The target is a ubiquitin family protein from Giardia, possibly a single domain of it: MGIWIIATDDNATKAAVNIDPKATVFDLKRELEKHYCCEPEFMVLSYNGYTLENELTLEECRLQTHSQVFVHARLIGV

The starting binder is a nanobody, numbered sequentially along its chain rather than by an antibody convention: QVQLQESGGGLVQPGGSLRLSCAASGRTSDIYGMSWFRQAPGKEREFVATAYESGGRTFYADSVQGRFTVSRDNAKNTVYLQMNSLKPEDTAVYYCAIVDLNRRSFSYDYWGQGTQVTVSS

Predicted starting complex, target first:
Amino acid sequence: MGIWIIATDDNATKAAVNIDPKATVFDLKRELEKHYCCEPEFMVLSYNGYTLENELTLEECRLQTHSQVFVHARLIGV
Amino acid sequence: QVQLQESGGGLVQPGGSLRLSCAASGRTSDIYGMSWFRQAPGKEREFVATAYESGGRTFYADSVQGRFTVSRDNAKNTVYLQMNSLKPEDTAVYYCAIVDLNRRSFSYDYWGQGTQVTVSS
């Protein structure tokens, strides 16, 4: 039913989450909050070199099972 | 470096309550988040709750939402987990973990030794 997304942070710590492809990028950030101690509003996800926008669905971002997203923290004051 | 000490585990009947504590000592000036995880025998460790450094913001796993309350006392660098309406499926070793602001990632840097919570009739 869902797709498996592989997240990786700057320390190369990986997390795998299963999520509905019709869910939003913000929903993905909320799942990743279970693995990374980072509030979603400070979380930046990138895929294939592009920043993922909160309001888009995962399928709109062309994410598929085993797609790898990178997790970064938003800089303070930016 | 940081040392974490959990306490407050024990045996309790279904429907009962327990309060866990975890005190952080050592180099503690830059703790961003203090979190609880749990691991039942034969299962993977799972997220329970986080208390972030400011604003009182908290985040909970769905399985404990409404029953558990996480809080922290920043003056004591201590996080608490108030567990109400306990169920047998809450039986696990509960671990405290923290994220240090001086790291460039939000992976958990330090973990406690764990405290056993057993809920049985």

The site centers on the target's Cys37, Cys38 and Glu39, in a loop following a helix that carries Glu33, Lys34 and His35. Nearby strands supply Asp9, Thr13 and Ala73. The binder approaches with all three of its variable loops, CDR1, CDR2 and CDR3, and part of its framework.

Every structure and outcome here is a computed view of the interface, not a laboratory measurement. Each candidate makes one edit to the reference, the best design up to that point.

## Candidate 1

Is the Arg104 to Tyr variant predicted to bind more strongly than the reference?

Result: No, about equally, so Arg104 stays. This CDR3 arginine only grazes the target's Asp10, and tyrosine finds no lasting partner. Trading a positive charge for an aromatic ring probably matters little because neither is much engaged.

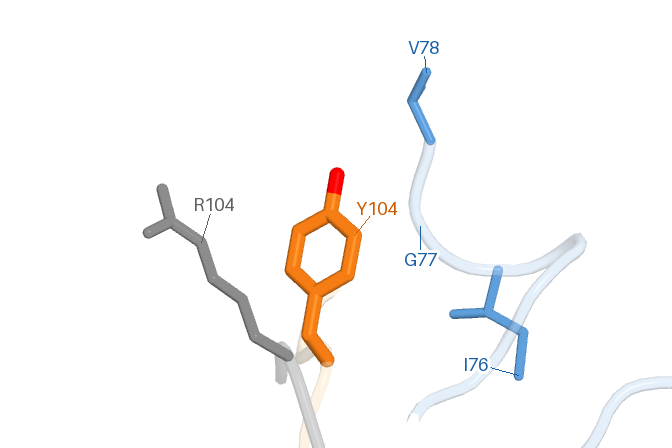
The binder's Arg104 to Tyr edit near target Ile76, Gly77 and Val78, with the old side chain gray, the new one orange and target residues blue. Each close-up shows one of several predicted models, with close polar atoms joined by dashes; only those that persist from model to model count as bonds in the text.

## Candidate 2

True or false: Ser35 to Arg changes predicted binding very little.

Result: False; it deteriorates sharply, and the edit is dropped. Ser35, in CDR1, lightly brushes the target's Cys37. With arginine there, the binder cannot be placed reliably. A long, charged side chain may not fit, though size need not be the only constraint.

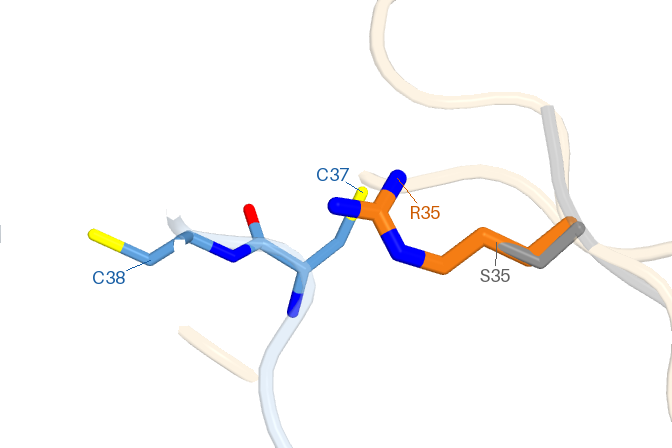
Ser35 to Arg, laid onto the reference pose, with target Cys37 and Cys38.

## Candidate 3

Is the Phe106 to Met variant expected to bind the target more tightly than the reference?

Result: Yes, and it becomes the reference. Phe106, in CDR3, rests against the target's Tyr36, Cys37, Cys38 and Ala73. Methionine gives up the packing against Cys37 but keeps the rest, along with a backbone-to-backbone hydrogen bond to Cys37, and also reaches Val71 and His72. Its flexible, nonpolar chain may follow this largely hydrophobic surface better than a rigid ring.

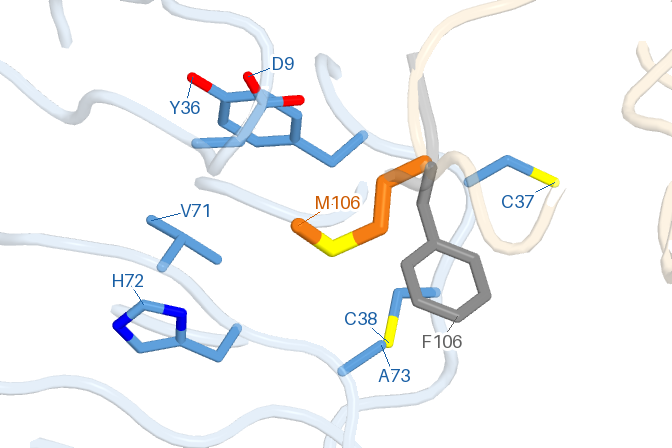
Phe106 to Met, with target Tyr36, Cys37, Cys38, Val71, His72 and Ala73.

## Candidate 4

Would Val99 to Arg give a better predicted binder?

Result: No, a far worse one, so Val99 stays. This CDR3 valine sits against the target's Cys37, and the arginine variant has no dependable binding position. A compact hydrophobic group suits cysteine, whereas arginine probably crowds the spot and buries a charge.

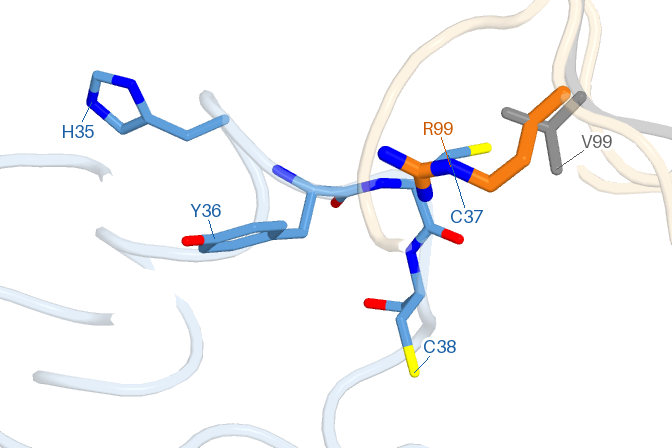
Val99 to Arg, laid onto the reference pose, with target His35, Tyr36, Cys37 and Cys38.

## Candidate 5

Is the Phe59 to Val variant a stronger binder than the reference in the prediction?

Result: No, weaker, and it is set aside. In CDR2, both side chains lie against Glu33 and Lys34 of the target's helix. Elsewhere, the binder's Arg57 switches its salt bridge from target Glu41 to Glu33, and its Ser105 loses a hydrogen bond to target Asn11. These shifts suggest a slight repositioning but do not clearly explain the decline.

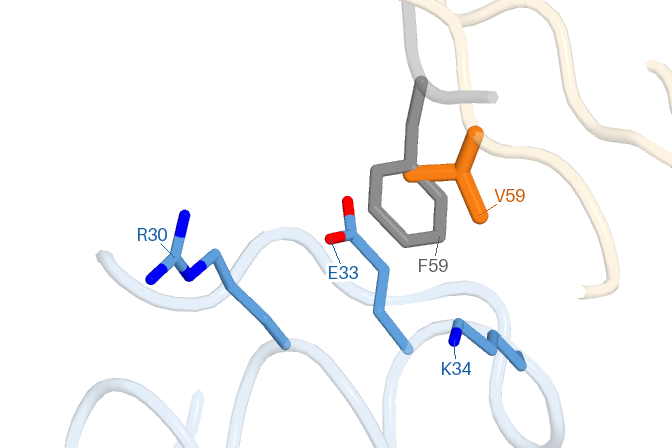
Phe59 to Val, with target Arg30, Glu33 and Lys34.

## Candidate 6

True or false: Tyr52 to Asn leaves modelled binding nearly unchanged.

Result: False; it falls steeply, so Tyr52 stays. This CDR2 tyrosine hydrogen-bonds to the target's Glu33 while lying across Cys37, Cys38 and Glu39. The asparagine variant yields no trustworthy complex. Asparagine can donate hydrogen bonds, but presumably lacks the reach and broad surface to do both jobs.

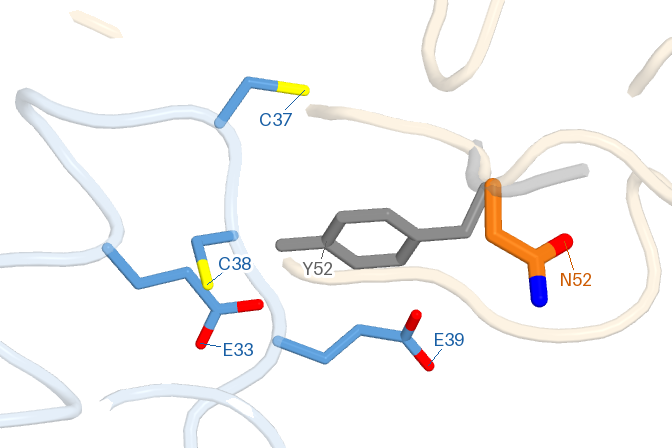
Tyr52 to Asn, laid onto the reference pose, with target Glu33, Cys37, Cys38 and Glu39.

## Candidate 7

Does Tyr108 to Trp tighten predicted binding to the target?

Result: Yes, and the new reference carries both Met106 and Trp108. In CDR3, tyrosine contacts only the target's Cys37, while tryptophan also covers His35 and Tyr36. The binder loses its Arg57 salt bridge to target Glu41 and the hydrogen bonds from Ser105 to target Asn11 and Ser107 to target Thr13. The larger ring's packing appears to outweigh those polar links.

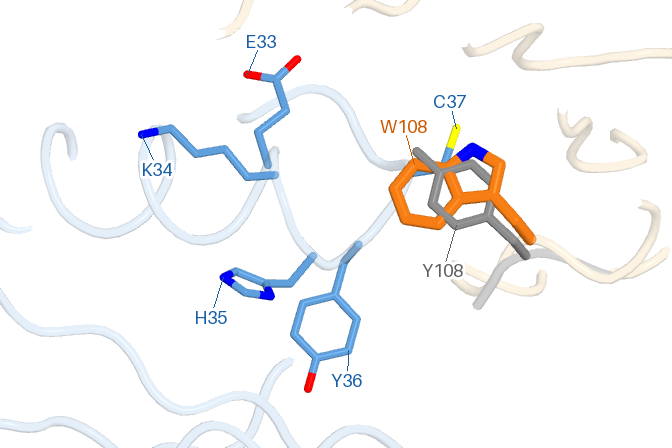
Tyr108 to Trp, with target His35, Tyr36 and Cys37.

## Candidate 8

Would Ser35 to Ala be expected to make a better binder?

Result: No, a much worse one, so Ser35 stays. The faint touch on the target's Cys37 disappears, while the binder's Ser107 regains its hydrogen bond to target Thr13. These contacts do not explain so large a drop. Since both a larger and a smaller replacement fare badly, the serine hydroxyl may support the binder's own structure.

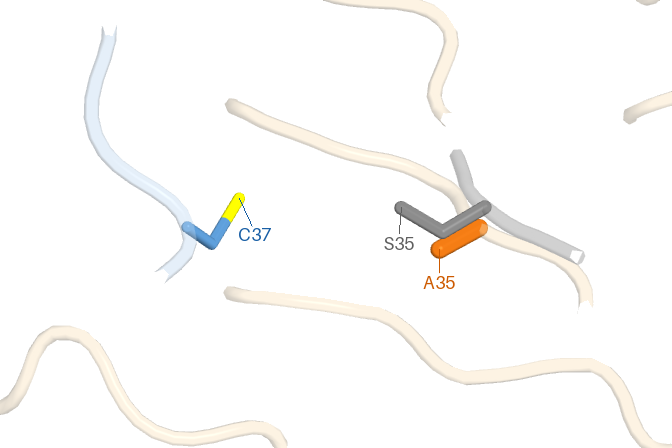
Ser35 to Ala, with target Cys37.

## Candidate 9

With Trp108 in place, is the Tyr52 to Asn variant predicted to be stronger than the reference?

Result: No, far weaker, and it is again rejected. Tyrosine bonds to the target's Glu33 and covers it along with Cys37, Cys38 and Glu39; with asparagine, the binder's placement is once more uncertain. Improved CDR3 packing apparently cannot replace this CDR2 anchor.

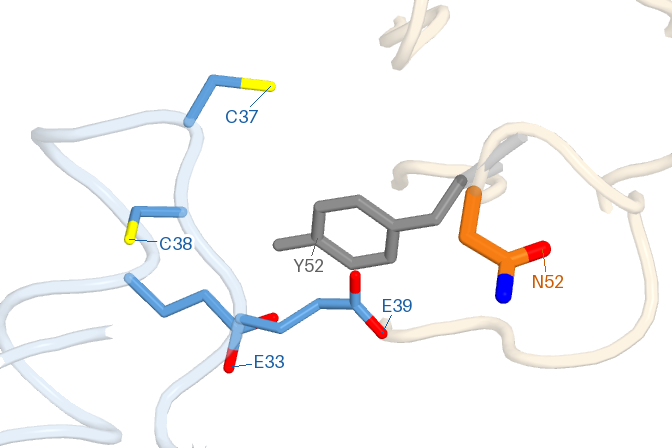
Tyr52 to Asn, laid onto the reference pose, with target Glu33, Cys37, Cys38 and Glu39.

## Candidate 10

True or false: Tyr52 to Asp has little effect on computed binding.

Result: False; it worsens greatly, and the reference stands. No credible arrangement emerges. Like asparagine, aspartate is short and lacks the ring. It would also bring negative charge near the target's Glu33 and Glu39, although neutral asparagine shows that the loss needs no repulsion.

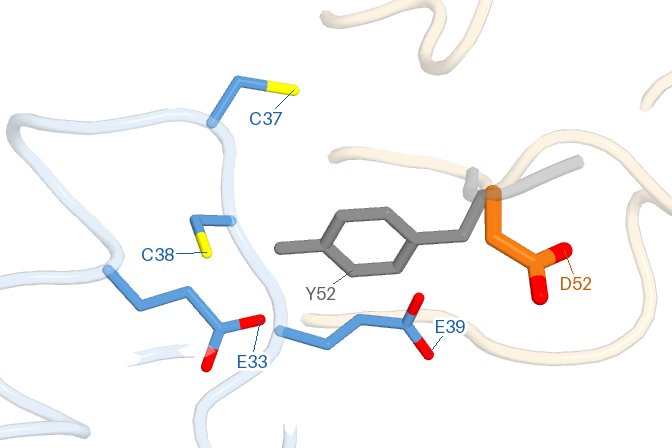
Tyr52 to Asp, laid onto the reference pose, with target Glu33, Cys37, Cys38 and Glu39.

## Candidate 11

Is the Phe59 to Arg variant modelled as binding more tightly than the reference?

Result: No, more weakly, so it is not kept. Arginine forms a salt bridge with the target's Glu33 and a hydrogen bond to the backbone of target Arg30. However, it loses phenylalanine's contact with Lys34 and sits near Arg30's positive charge. On a helix bearing both charges, repulsion may offset a new salt bridge.

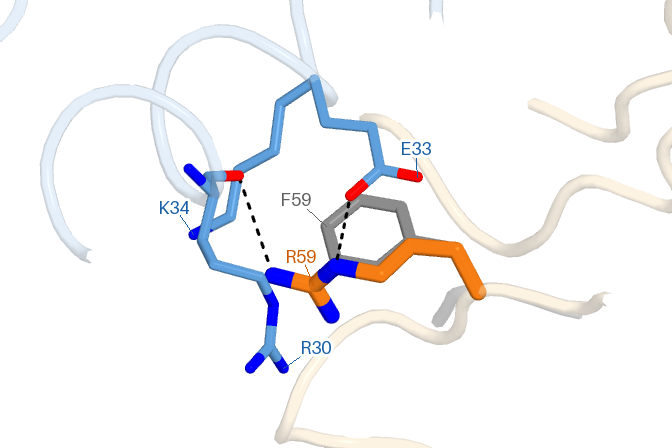
Phe59 to Arg, with target Arg30, Glu33 and Lys34.

## Candidate 12

Would Leu101 to Ala improve the predicted binder?

Result: No, it gives an equivalent one, and Leu101 stays. This CDR3 leucine leans on the target's Ile76, a contact the shorter alanine cannot hold. Meanwhile, the binder's Arg57 recovers its salt bridge to target Glu41. Either the hydrophobic contact is worth little or the two changes roughly cancel.

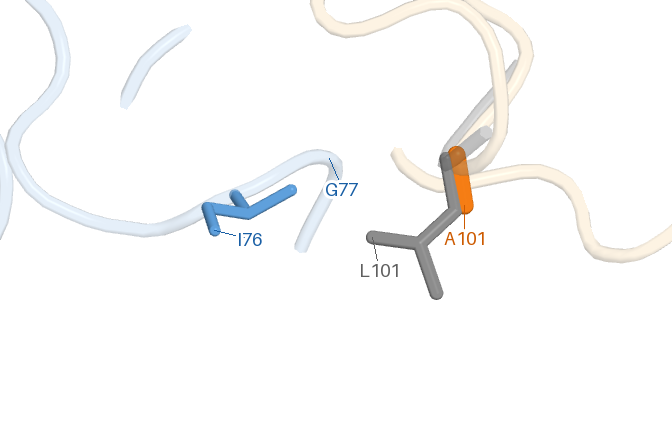
Leu101 to Ala, with target Ile76 and Gly77.

## Candidate 13

Is the Gly33 to Arg variant expected to bind more strongly than the reference?

Result: No, far more weakly, so Gly33 stays. This CDR1 glycine just skims the target's Cys37, and the arginine variant cannot be positioned with confidence. Glycine has no side chain, so its slight contact may conceal a close approach with no room for bulk.

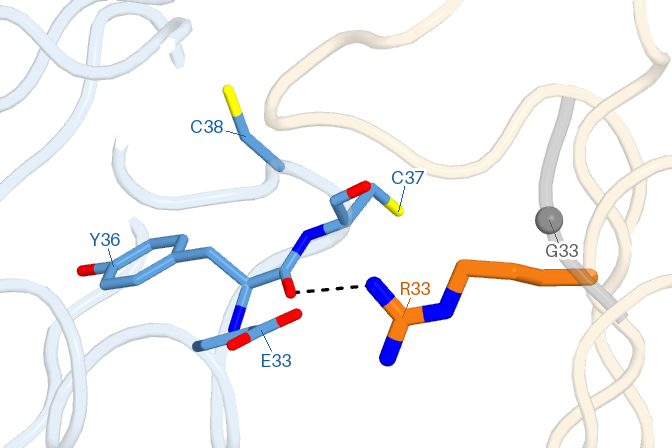
Gly33 to Arg, laid onto the reference pose, with target Glu33, Tyr36, Cys37 and Cys38.

## Candidate 14

True or false: Trp108 to Asn hardly alters predicted binding.

Result: False; it drops sharply, so Trp108 stays. Without the ring spanning the target's His35, Tyr36 and Cys37, no reliable complex forms in the model. The order here, tryptophan above tyrosine and asparagine far below, suggests that this patch rewards a broad aromatic surface.

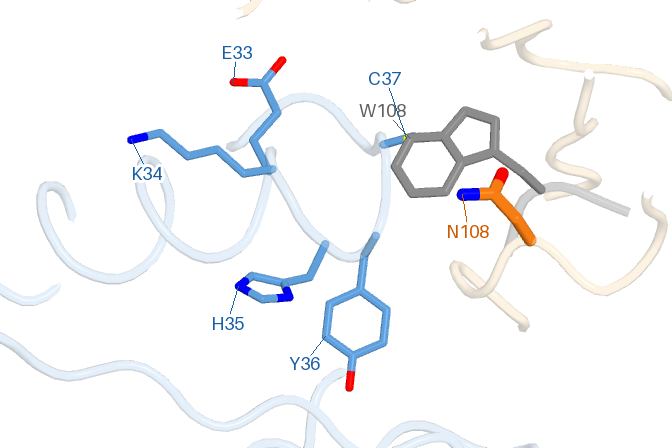
Trp108 to Asn, laid onto the reference pose, with target His35, Tyr36 and Cys37.

## Candidate 15

Does the Phe59 to Pro variant bind the target more tightly in the prediction?

Result: Yes, and Pro59 joins Met106 and Trp108 in the reference. Proline still touches the target's Glu33 but leaves Lys34, which now forms a salt bridge with the binder's framework residue Asp62. Small size alone cannot explain the gain, since valine does worse than phenylalanine. Proline's constrained backbone may help position Asp62, or its ring may leave the lysine freer.

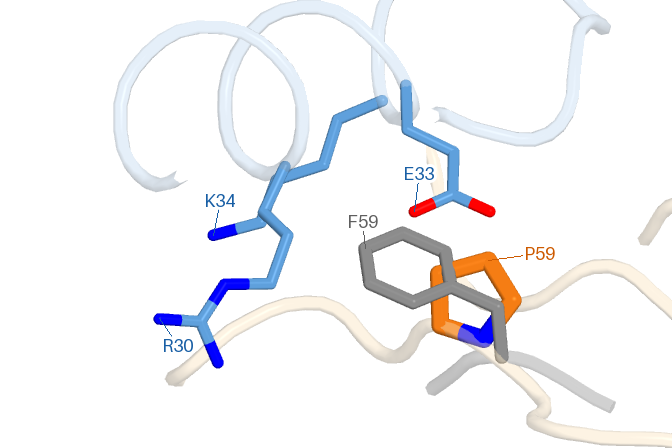
Phe59 to Pro, with target Arg30, Glu33 and Lys34.

## Candidate 16

Would Tyr52 to Leu yield a better binder by prediction?

Result: No, a far worse one, so Tyr52 stays. Leucine is hydrophobic but can neither hydrogen-bond to the target's Glu33 nor offer a flat ring to Cys37, Cys38 and Glu39, and the binder's position becomes uncertain. Together with asparagine and aspartate, this suggests a need for tyrosine's ring, its hydroxyl or both.

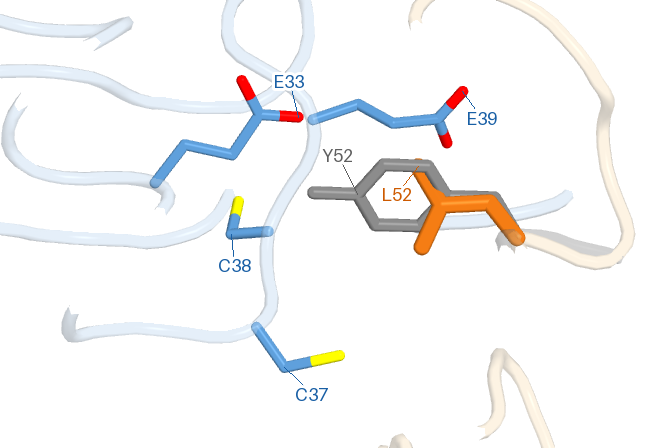
Tyr52 to Leu, laid onto the reference pose, with target Glu33, Cys37, Cys38 and Glu39.

## The design and its target

The best design overall is candidate 15, combining Phe59 to Pro, Phe106 to Met and Tyr108 to Trp: QVQLQESGGGLVQPGGSLRLSCAASGRTSDIYGMSWFRQAPGKEREFVATAYESGGRTPYADSVQGRFTVSRDNAKNTVYLQMNSLKPEDTAVYYCAIVDLNRRSMSWDYWGQGTQVTVSS

Its predicted binding is far better than the starting binder's, though the modelled interface is only moderately certain.

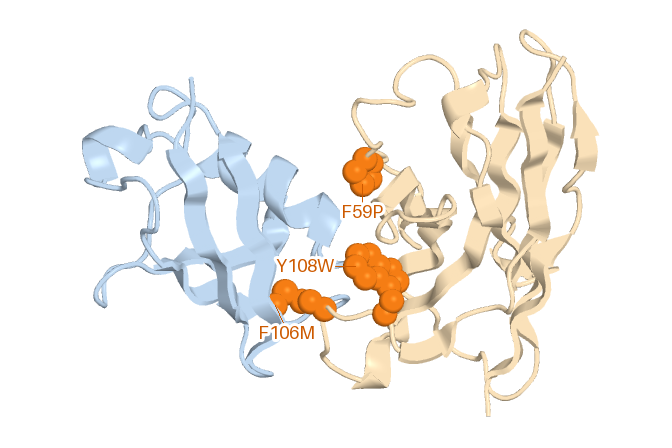
The whole final complex, with the target pale blue, the binder pale orange and side chains that differ from the start as orange spheres.

The predictions favor surrounding the target's Tyr36 to Glu39 loop with well-fitted, uncharged side chains. On the binder, that means tyrosine at 52 to cover the loop and bond to target Glu33, flexible methionine at 106 to reach target Val71 through Ala73, and broad tryptophan at 108 over target His35 through Cys37. The binder's Tyr32 also hydrogen-bonds to target Glu39, though its importance is untested.

Along the target's charged helix, the predictions favor proline at binder position 59, accompanied by a salt bridge from binder Asp62 to target Lys34. Binder positions 101 and 104 tolerate the substitutions tried.

The changes to avoid are arginine in place of the binder's Gly33, Ser35 or Val99, all close to target Cys37; alanine at 35; valine or arginine at 59; and the loss of the aromatic ring at 52 or 108.